The binder covers a patch of helix, with adjoining strand and loops, on a nucleotidyltransferase domain-containing protein from Bacteroidota. The binder is a nanobody, numbered sequentially along its chain, as is the target. All structures and binding effects here are predicted by computer, and none is measured in a laboratory.

Target: MDTATREYLLAKKEKVSKQFKKVMQELYGERLAKVILYGSYARGDFHEESDIDFLVVLNDESINTFREVKFVNEQINKIVLEWSMAISFVPMNIKRFEKAKTPLLHFIRKEGKIL

Starting nanobody: QVQLVESGGGLVQAGGSLRLSCAASGNTYLIDSMGWYRQTPGSQRELVATIDMSGGDYAGNTNYVDSVKGRFTISGDNAKNTVYLQMSSLKPEDTAVYYCNLLPGNLAQFKFQAYWGQGTQVTVSS

In silico complex, binder last:
């Protein structure tokens, strides 16, 4: 990937991340604990077809993932349509975020960027 | 991967009509919505119309920007993965490149992504 394309994608990533956090705050309010950028955009090894990976940590004791996807669907699609960037939305309750020992959470704790 | 092919654009006199079509092919197992956007040089893409094609509680629901209400009609054919825009009472301010878009369903992947066509020019002369 050439330098100009990389800089363009980094600029879009910054704007999308800011808007995504704002939308999560508006939708979730006090349920929202954290929004964490992870994956290739957090590491810097993204390519032109990479999605932007967001972990959304909720203060709930338990969540239903499909219900949360349906809940955010309209607002995340607005961001996707505006910026033409793919977004990965992964909701997780705070207990699992703090205690689970999965490979994904290992890398998020090491390389994730709290927004 | 999804490919979108628009057709039906062209030059038309004010007061005239055009019908745009957009067919989706490729990996189209689940569609949430399809729609039309338009853009003039130096401006951001503007929503024109959307239609819910998910087959859920809101299937067939449409949304329009105020400036086209009563003049434009969006319709969909889920069997053909195709969306149409019937444009009537056209005005010079409707001149733009019209883009088809598709939002896929994301139930299995948590991924939100839009697909866009190449665009078709609509020019409305006085």
């Amino acid at each position: 990937m050439d330098t100009a394309t990389r800089e363009y994608l980094l600029a879009k990533k910054e704007k999308v991340s800011k808007q995504f956090k704002k939308v999560m705050q508006e939708l979730y309010g006090e349920r929202l604990a954290k929004v964490i950028l992870y994956g290739s955009y957090a590491r810097g090894d993204f390519h032109e077809e990479s999605d932007i990976d967001f972990l959304v940590v909720l203060n709930d004791e338990s969540i239903n993932t499909f219900r949360e996807v349906k809940f955010v669907n309209e607002q995340i699609n607005k961001i996707v349509l505006e910026w033409s960037m793919a977004i990965s939305f992964v909701p997780m309750n705070i207990k699992r975020f703090e205690k689970a020992k999965t490979p994904l959470l290992h890398f998020i704790r090491k390389e994730g960027k709290i927004l | 991967q999804v490919q979108l092919v628009e057709s039906g654009g062209g030059l038309v006199q004010a007061g005239g009509s055009l019908r745009l079509s957009c067919a989706a092919s490729g990996n189209t197992y689940l569609i949430d919505s399809m729609g039309w956007y338009r853009q003039t040089p130096g401006s951001q893409r503007e929503l024109v119309a959307t239609i819910d094609m998910s087959g859920g509680d809101y299937a067939g629901n449409t949304n329009y920007v105020d400036s086209v209400k009563g003049r434009f009609t969006i319709s969909g054919d889920n069997a053909k993965n195709t969306v149409y825009l019937q444009m009537s009472s056209l005005k010079p301010e409707d001149t733009a490149v019209y883009y088809c878009n598709l939002l896929p369903g994301n139930l299995a992947q948590f991924k939100f992504q839009a697909y866009w066509g190449q665009g078709t020019q609509v020019t409305v002369s006085s």

Each mutant is built on the best design so far, called the template, and compared with it. Swaps are always in the nanobody, mostly in its third binding loop, CDR3.

What does Asn101Tyr/Leu107Phe/Phe112Ile do to CDR3?

Result: Predicted affinity is lower. In the template, Asn101 grazes target Leu81, Leu107 rests on target Phe66, and Phe112 lies against target Asn73, Ile76 and Phe89. The mutant has no reliable pose, and no single swap can be blamed.

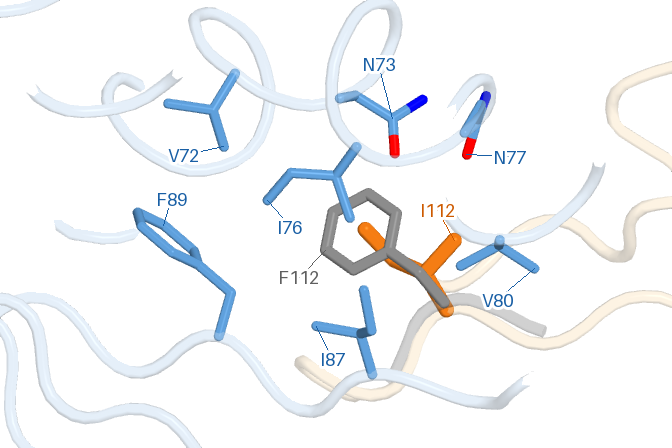
Phe112Ile, old side chain gray and new orange, with target residues including Asn73, Ile76 and Phe89 in blue. Only one of the repeated predictions is pictured each time, with dashes for its possible hydrogen bonds; the discussion ignores those that don't recur across predictions.

How does Lys111Tyr fare in the same loop?

Result: It is inferior by the score. Lys111 lies against target Asp51, while the tyrosine mutant cannot be placed with confidence. A positive side chain probably suits this acidic neighbor better than a neutral ring.

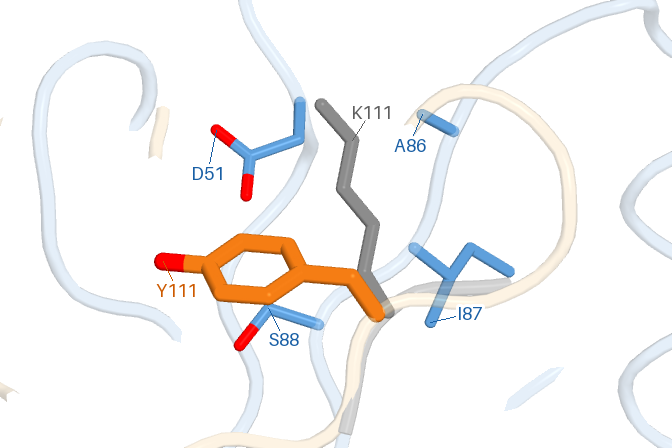
Lys111Tyr with target Asp51, Ala86 and Ser88.

What comes of Asp32Gln/Phe110Gly, in CDR1 and CDR3?

Result: Predicted affinity rises, and this mutant becomes the template. Asp32 only brushes target Asn73 and Asn77, but the longer, neutral glutamine hydrogen-bonds to both, a plausible source of the gain. Gly110 gives up the ring's contacts with target Thr65 and Val69 yet keeps the backbone hydrogen bond to target Phe89. The binder's Phe112 now reaches Val69, while its Lys111 leaves Asp51.

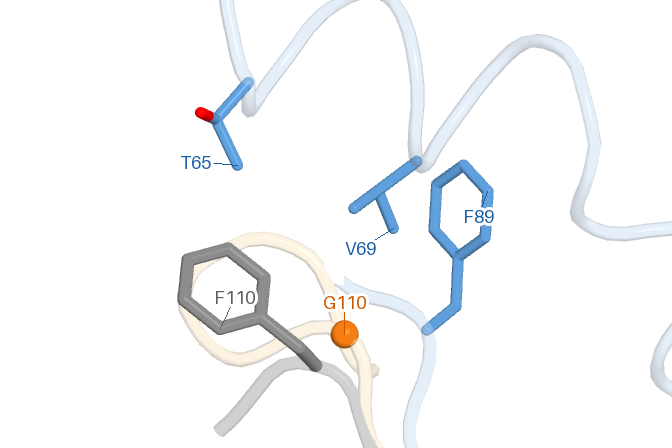
Phe110Gly with target Thr65, Val69 and Phe89.

What happens with Leu107Val/Phe112Trp in CDR3?

Result: Predicted affinity is much lower. In the template, Leu107 touches target Phe66 and Lys70, and Phe112 sits among target Val69, Asn73, Ile76 and Phe89. One side chain shrinks and the other grows, but without a dependable pose the cause is unclear.

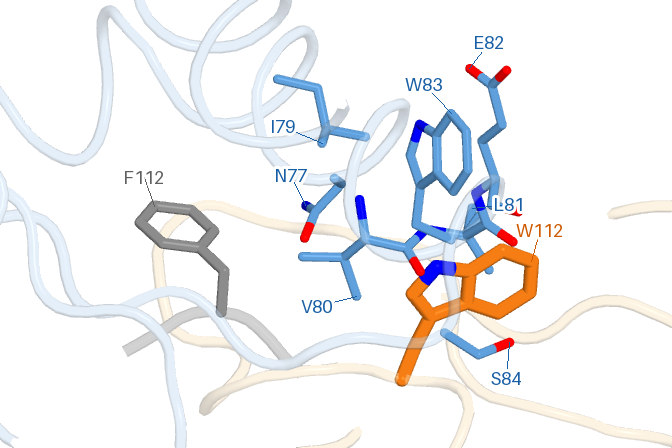
Phe112Trp, overlaid on the template's pose, with target residues including Asn77, Val80 and Leu81.

What about Gly105Leu/Phe112Trp/Ala114Leu, all in CDR3?

Result: The mutant is superior by the score and becomes the template. Leu105 meets target Val69, where glycine had no steady contact. Trp112 keeps the phenylalanine's contacts, including the backbone bond to target Ile87, adds Val72 and Val80, and hydrogen-bonds to Asn73 and Asn77. A large ring bearing an NH suits such a mix of greasy and polar residues.

Leu114 settles against target Val80, Ser84 and Met85, where alanine only skimmed Val80 and Leu81. In the framework, Tyr37 gains a hydrogen bond to the backbone of target Leu81, while Trp116 loses its contact with that residue. Fuller packing may explain the gain, though the swaps cannot be credited separately.

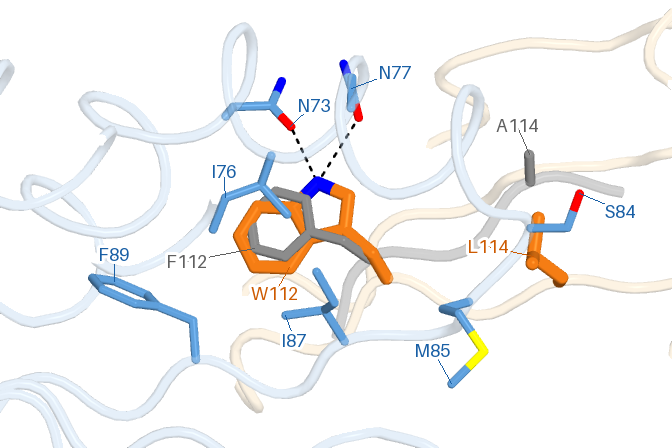
Phe112Trp and Ala114Leu with target residues including Asn73, Ile76, Asn77, Ser84 and Met85.

How does CDR3 respond to Pro104Ser/Leu107Val/Lys111Arg?

Result: Predicted affinity is higher, so all three swaps are kept. Lys111 was resting on target Ser88, whereas Arg111 forms a salt bridge with target Asp51, again suggesting that positive charge suits this spot. Val107 touches target Phe66 and Val69 in place of leucine's Val69 and Lys70. Neither residue at 104 makes steady contact. Val107 and Trp112, much inferior as a pair earlier, now coexist, so their effect appears to depend on the surrounding loop.

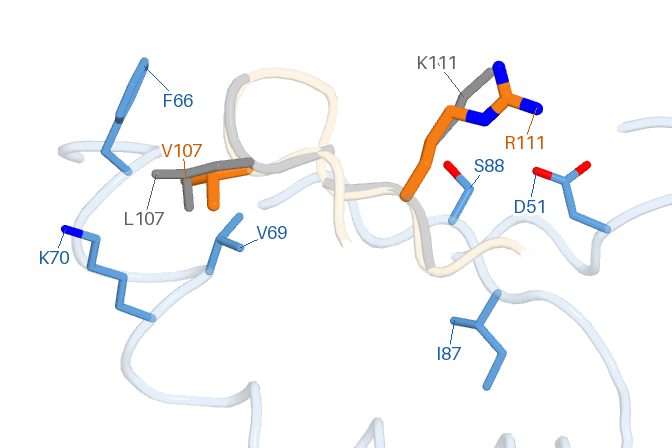
Leu107Val and Lys111Arg with target residues including Asp51, Phe66, Val69 and Ser88.

What follows from Tyr58Leu/Gln109Ile/Gln113Thr, in CDR2 and CDR3?

Result: Predicted affinity is about the same, and the template stays. Leucine at 58 leans on target Glu74 as tyrosine does. Positions 109 and 113 remain marginal, near target Phe89 and Ala86 respectively, which may be why so little changes.

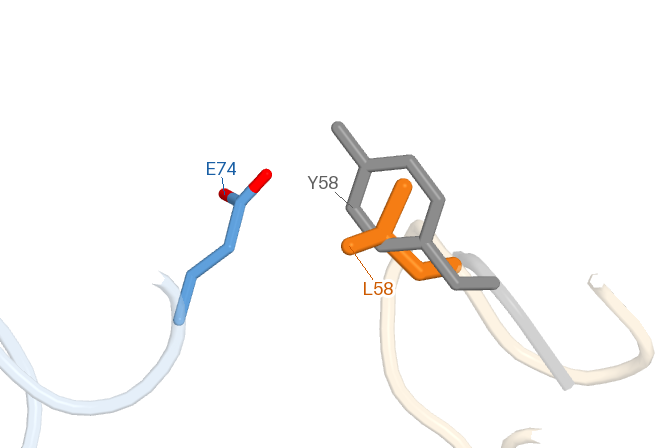
Tyr58Leu with target Glu74.

And Gln113Thr alone?

Result: It is level with the template by the score and is not kept. Either polar side chain only grazes target Ala86, so the interface seems to ask little of this position.

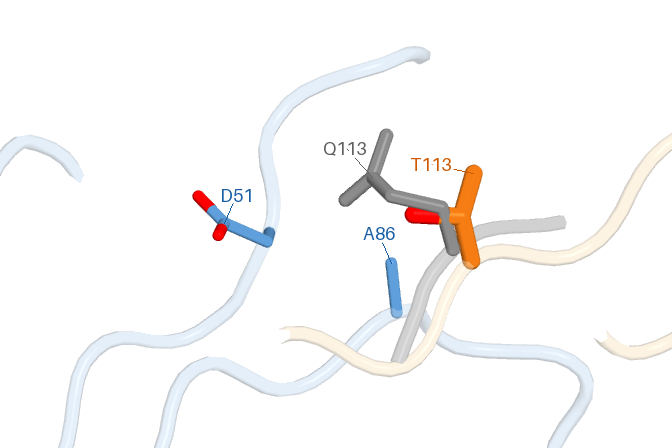
Gln113Thr with target Asp51 and Ala86.

What is the effect of Gly110Phe/Trp112Phe/Gln113Thr?

Result: Predicted affinity falls sharply, and no trustworthy pose emerges. Since Gln113Thr is neutral alone, suspicion rests on the phenylalanines. Phe112 lacks the NH that can bond to target Asn73 and Asn77, and Phe110 adds bulk where the backbone meets target Phe89. Both are in the starting nanobody, so any misfit probably depends on the swaps kept since.

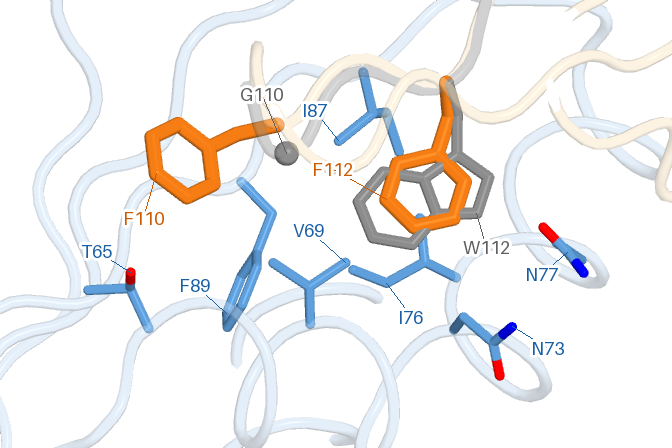
Trp112Phe and Gly110Phe with target residues including Val69, Asn73, Asn77 and Phe89.

Where does Leu105Tyr/Trp112Gln lead?

Result: This mutant is far inferior by the score. The template's Leu105 lies on target Val69 and Asn73, and its Trp112 spans the helix and strand. Glutamine can hydrogen-bond but lacks the broad ring, and tyrosine may crowd position 105. With the pose uncertain, both explanations are tentative.

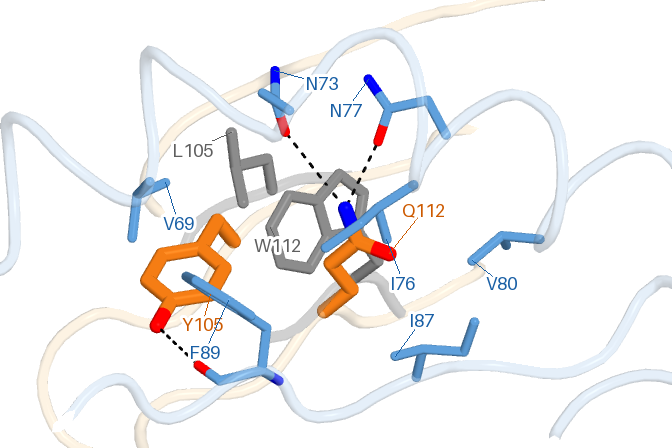
Trp112Gln and Leu105Tyr with target residues including Val69, Asn73, Ile76 and Phe89.

How does Gln32Thr/Leu105Gln/Val107Phe compare?

Result: Predicted affinity is far lower. The shorter Thr32 loses the hydrogen bonds to target Asn73 and Asn77, and polar Gln105 only skims target Val69 and Asn73, where leucine sat snugly. Phe107 keeps target Phe66 and Val69 and adds Lys70, but this evidently does not offset the losses.

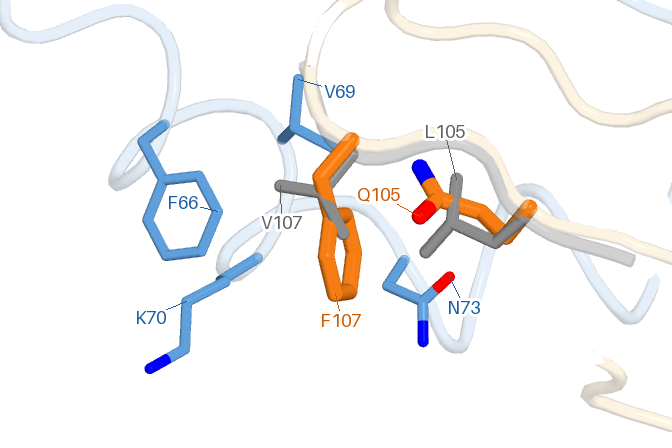
Val107Phe and Leu105Gln with target Phe66, Val69, Lys70 and Asn73.

What do the small CDR3 changes Leu103Val/Gly110Ala bring?

Result: The mutant is inferior by the score. Val103 holds target Val80 and Leu81 but no longer reaches Asn77, and Ala110 keeps the backbone bond to target Phe89. The binder's Gln32 and Trp112 both lose their hydrogen bonds to Asn77, and its Val107 leaves Val69. These losses probably outweigh new contacts with target Leu81 and Ala86.

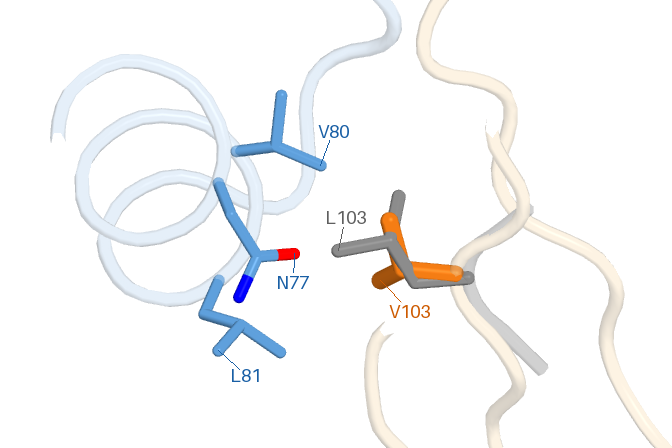
Leu103Val with target Asn77, Val80 and Leu81.

What does Met53Ser do in CDR2?

Result: Predicted affinity is higher, making this the template. Neither residue has steady contact with the target. Framework Trp116 gains a contact with target Ser84, but the contacts do not really explain the improvement.

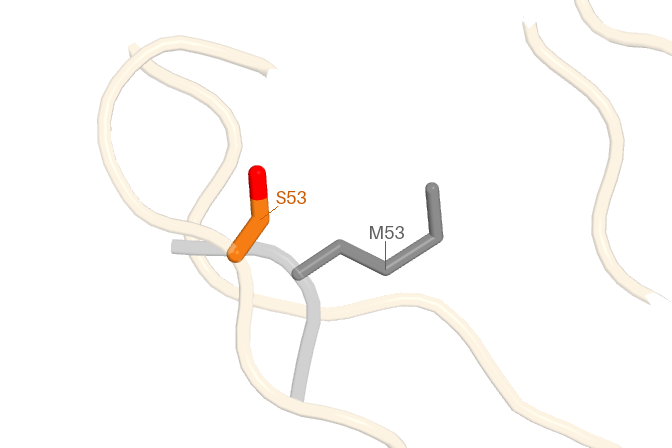
Met53Ser, with no target residue close enough to be drawn.

What happens with Thr50Leu/Leu103Tyr/Leu105Ala, in CDR2 and CDR3?

Result: Predicted affinity drops steeply, and the pose is unresolved. In the template, Thr50 grazes target Leu81, Leu103 fits against target Asn77, Val80 and Leu81, and Leu105 covers target Val69. Tyrosine may be too large for its site and alanine too short, though neither is tested alone.

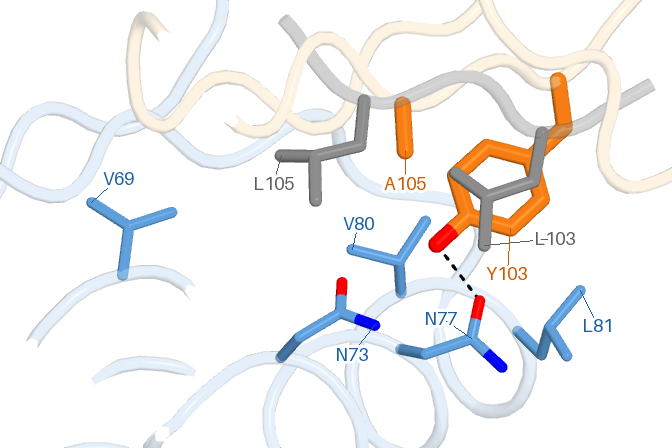
Leu103Tyr and Leu105Ala with target residues including Val69, Asn77, Val80 and Leu81.

How does Gln32Asn/Gly110Phe/Trp112Phe turn out?

Result: By the score it is much inferior, with no convincing pose. Shortening Gln32 and replacing Trp112 alters both side chains that hydrogen-bond to target Asn73 and Asn77. The two phenylalanines fared badly together before, so the share due to Asn32 is unknown.

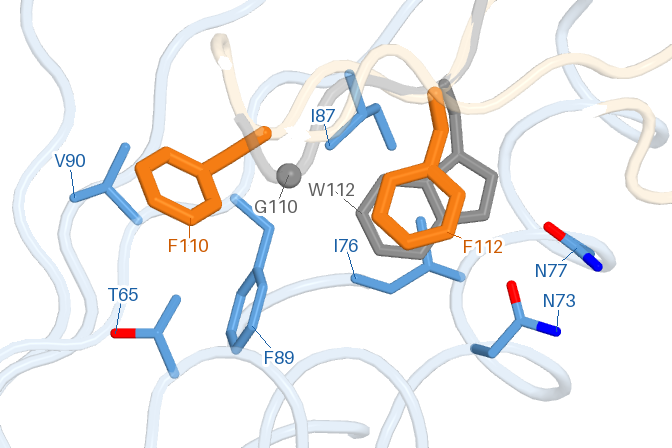
Trp112Phe and Gly110Phe with target residues including Thr65, Asn73, Asn77 and Phe89.

The best design overall is the Met53Ser template, which carries Asp32Gln/Met53Ser/Pro104Ser/Gly105Leu/Leu107Val/Phe110Gly/Lys111Arg/Phe112Trp/Ala114Leu. Its predicted affinity is far higher than the starting nanobody's, and its interface is modelled with confidence.

Final nanobody: QVQLVESGGGLVQAGGSLRLSCAASGNTYLIQSMGWYRQTPGSQRELVATIDSSGGDYAGNTNYVDSVKGRFTISGDNAKNTVYLQMSSLKPEDTAVYYCNLLSLNVAQGRWQLYWGQGTQVTVSS

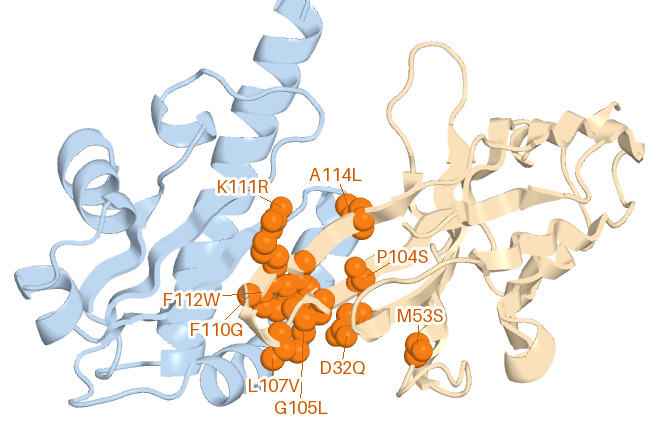
The whole final complex, with the target pale blue, the binder pale orange and side chains that differ from the start as orange spheres.

So what does this target want from a binder?

The predictions favor nonpolar cover along its helix, with polar partners for its Asn73 and Asn77. On the binder, that means tryptophan at 112 and glutamine at 32 for those asparagines, leucines at 103 and 114 around target Val80, and Leu105 and Val107 against target Val69. Binder positions 110 and 112 bond through their backbones to target Phe89 and Ile87, with glycine favored at 110. Position 111 favors a positive side chain for target Asp51, arginine in the best design. Serine is preferred to methionine at 53, while 58, 109 and 113 tolerate the swaps tried.

The predictions argue against tyrosine at 111. More tentatively, since these swaps come in groups, they discourage shortening Gln32, replacing either Leu103 or Leu105, adding bulk at 110, or shrinking Trp112. Even the favored residues appear to depend on their neighbors in the loop.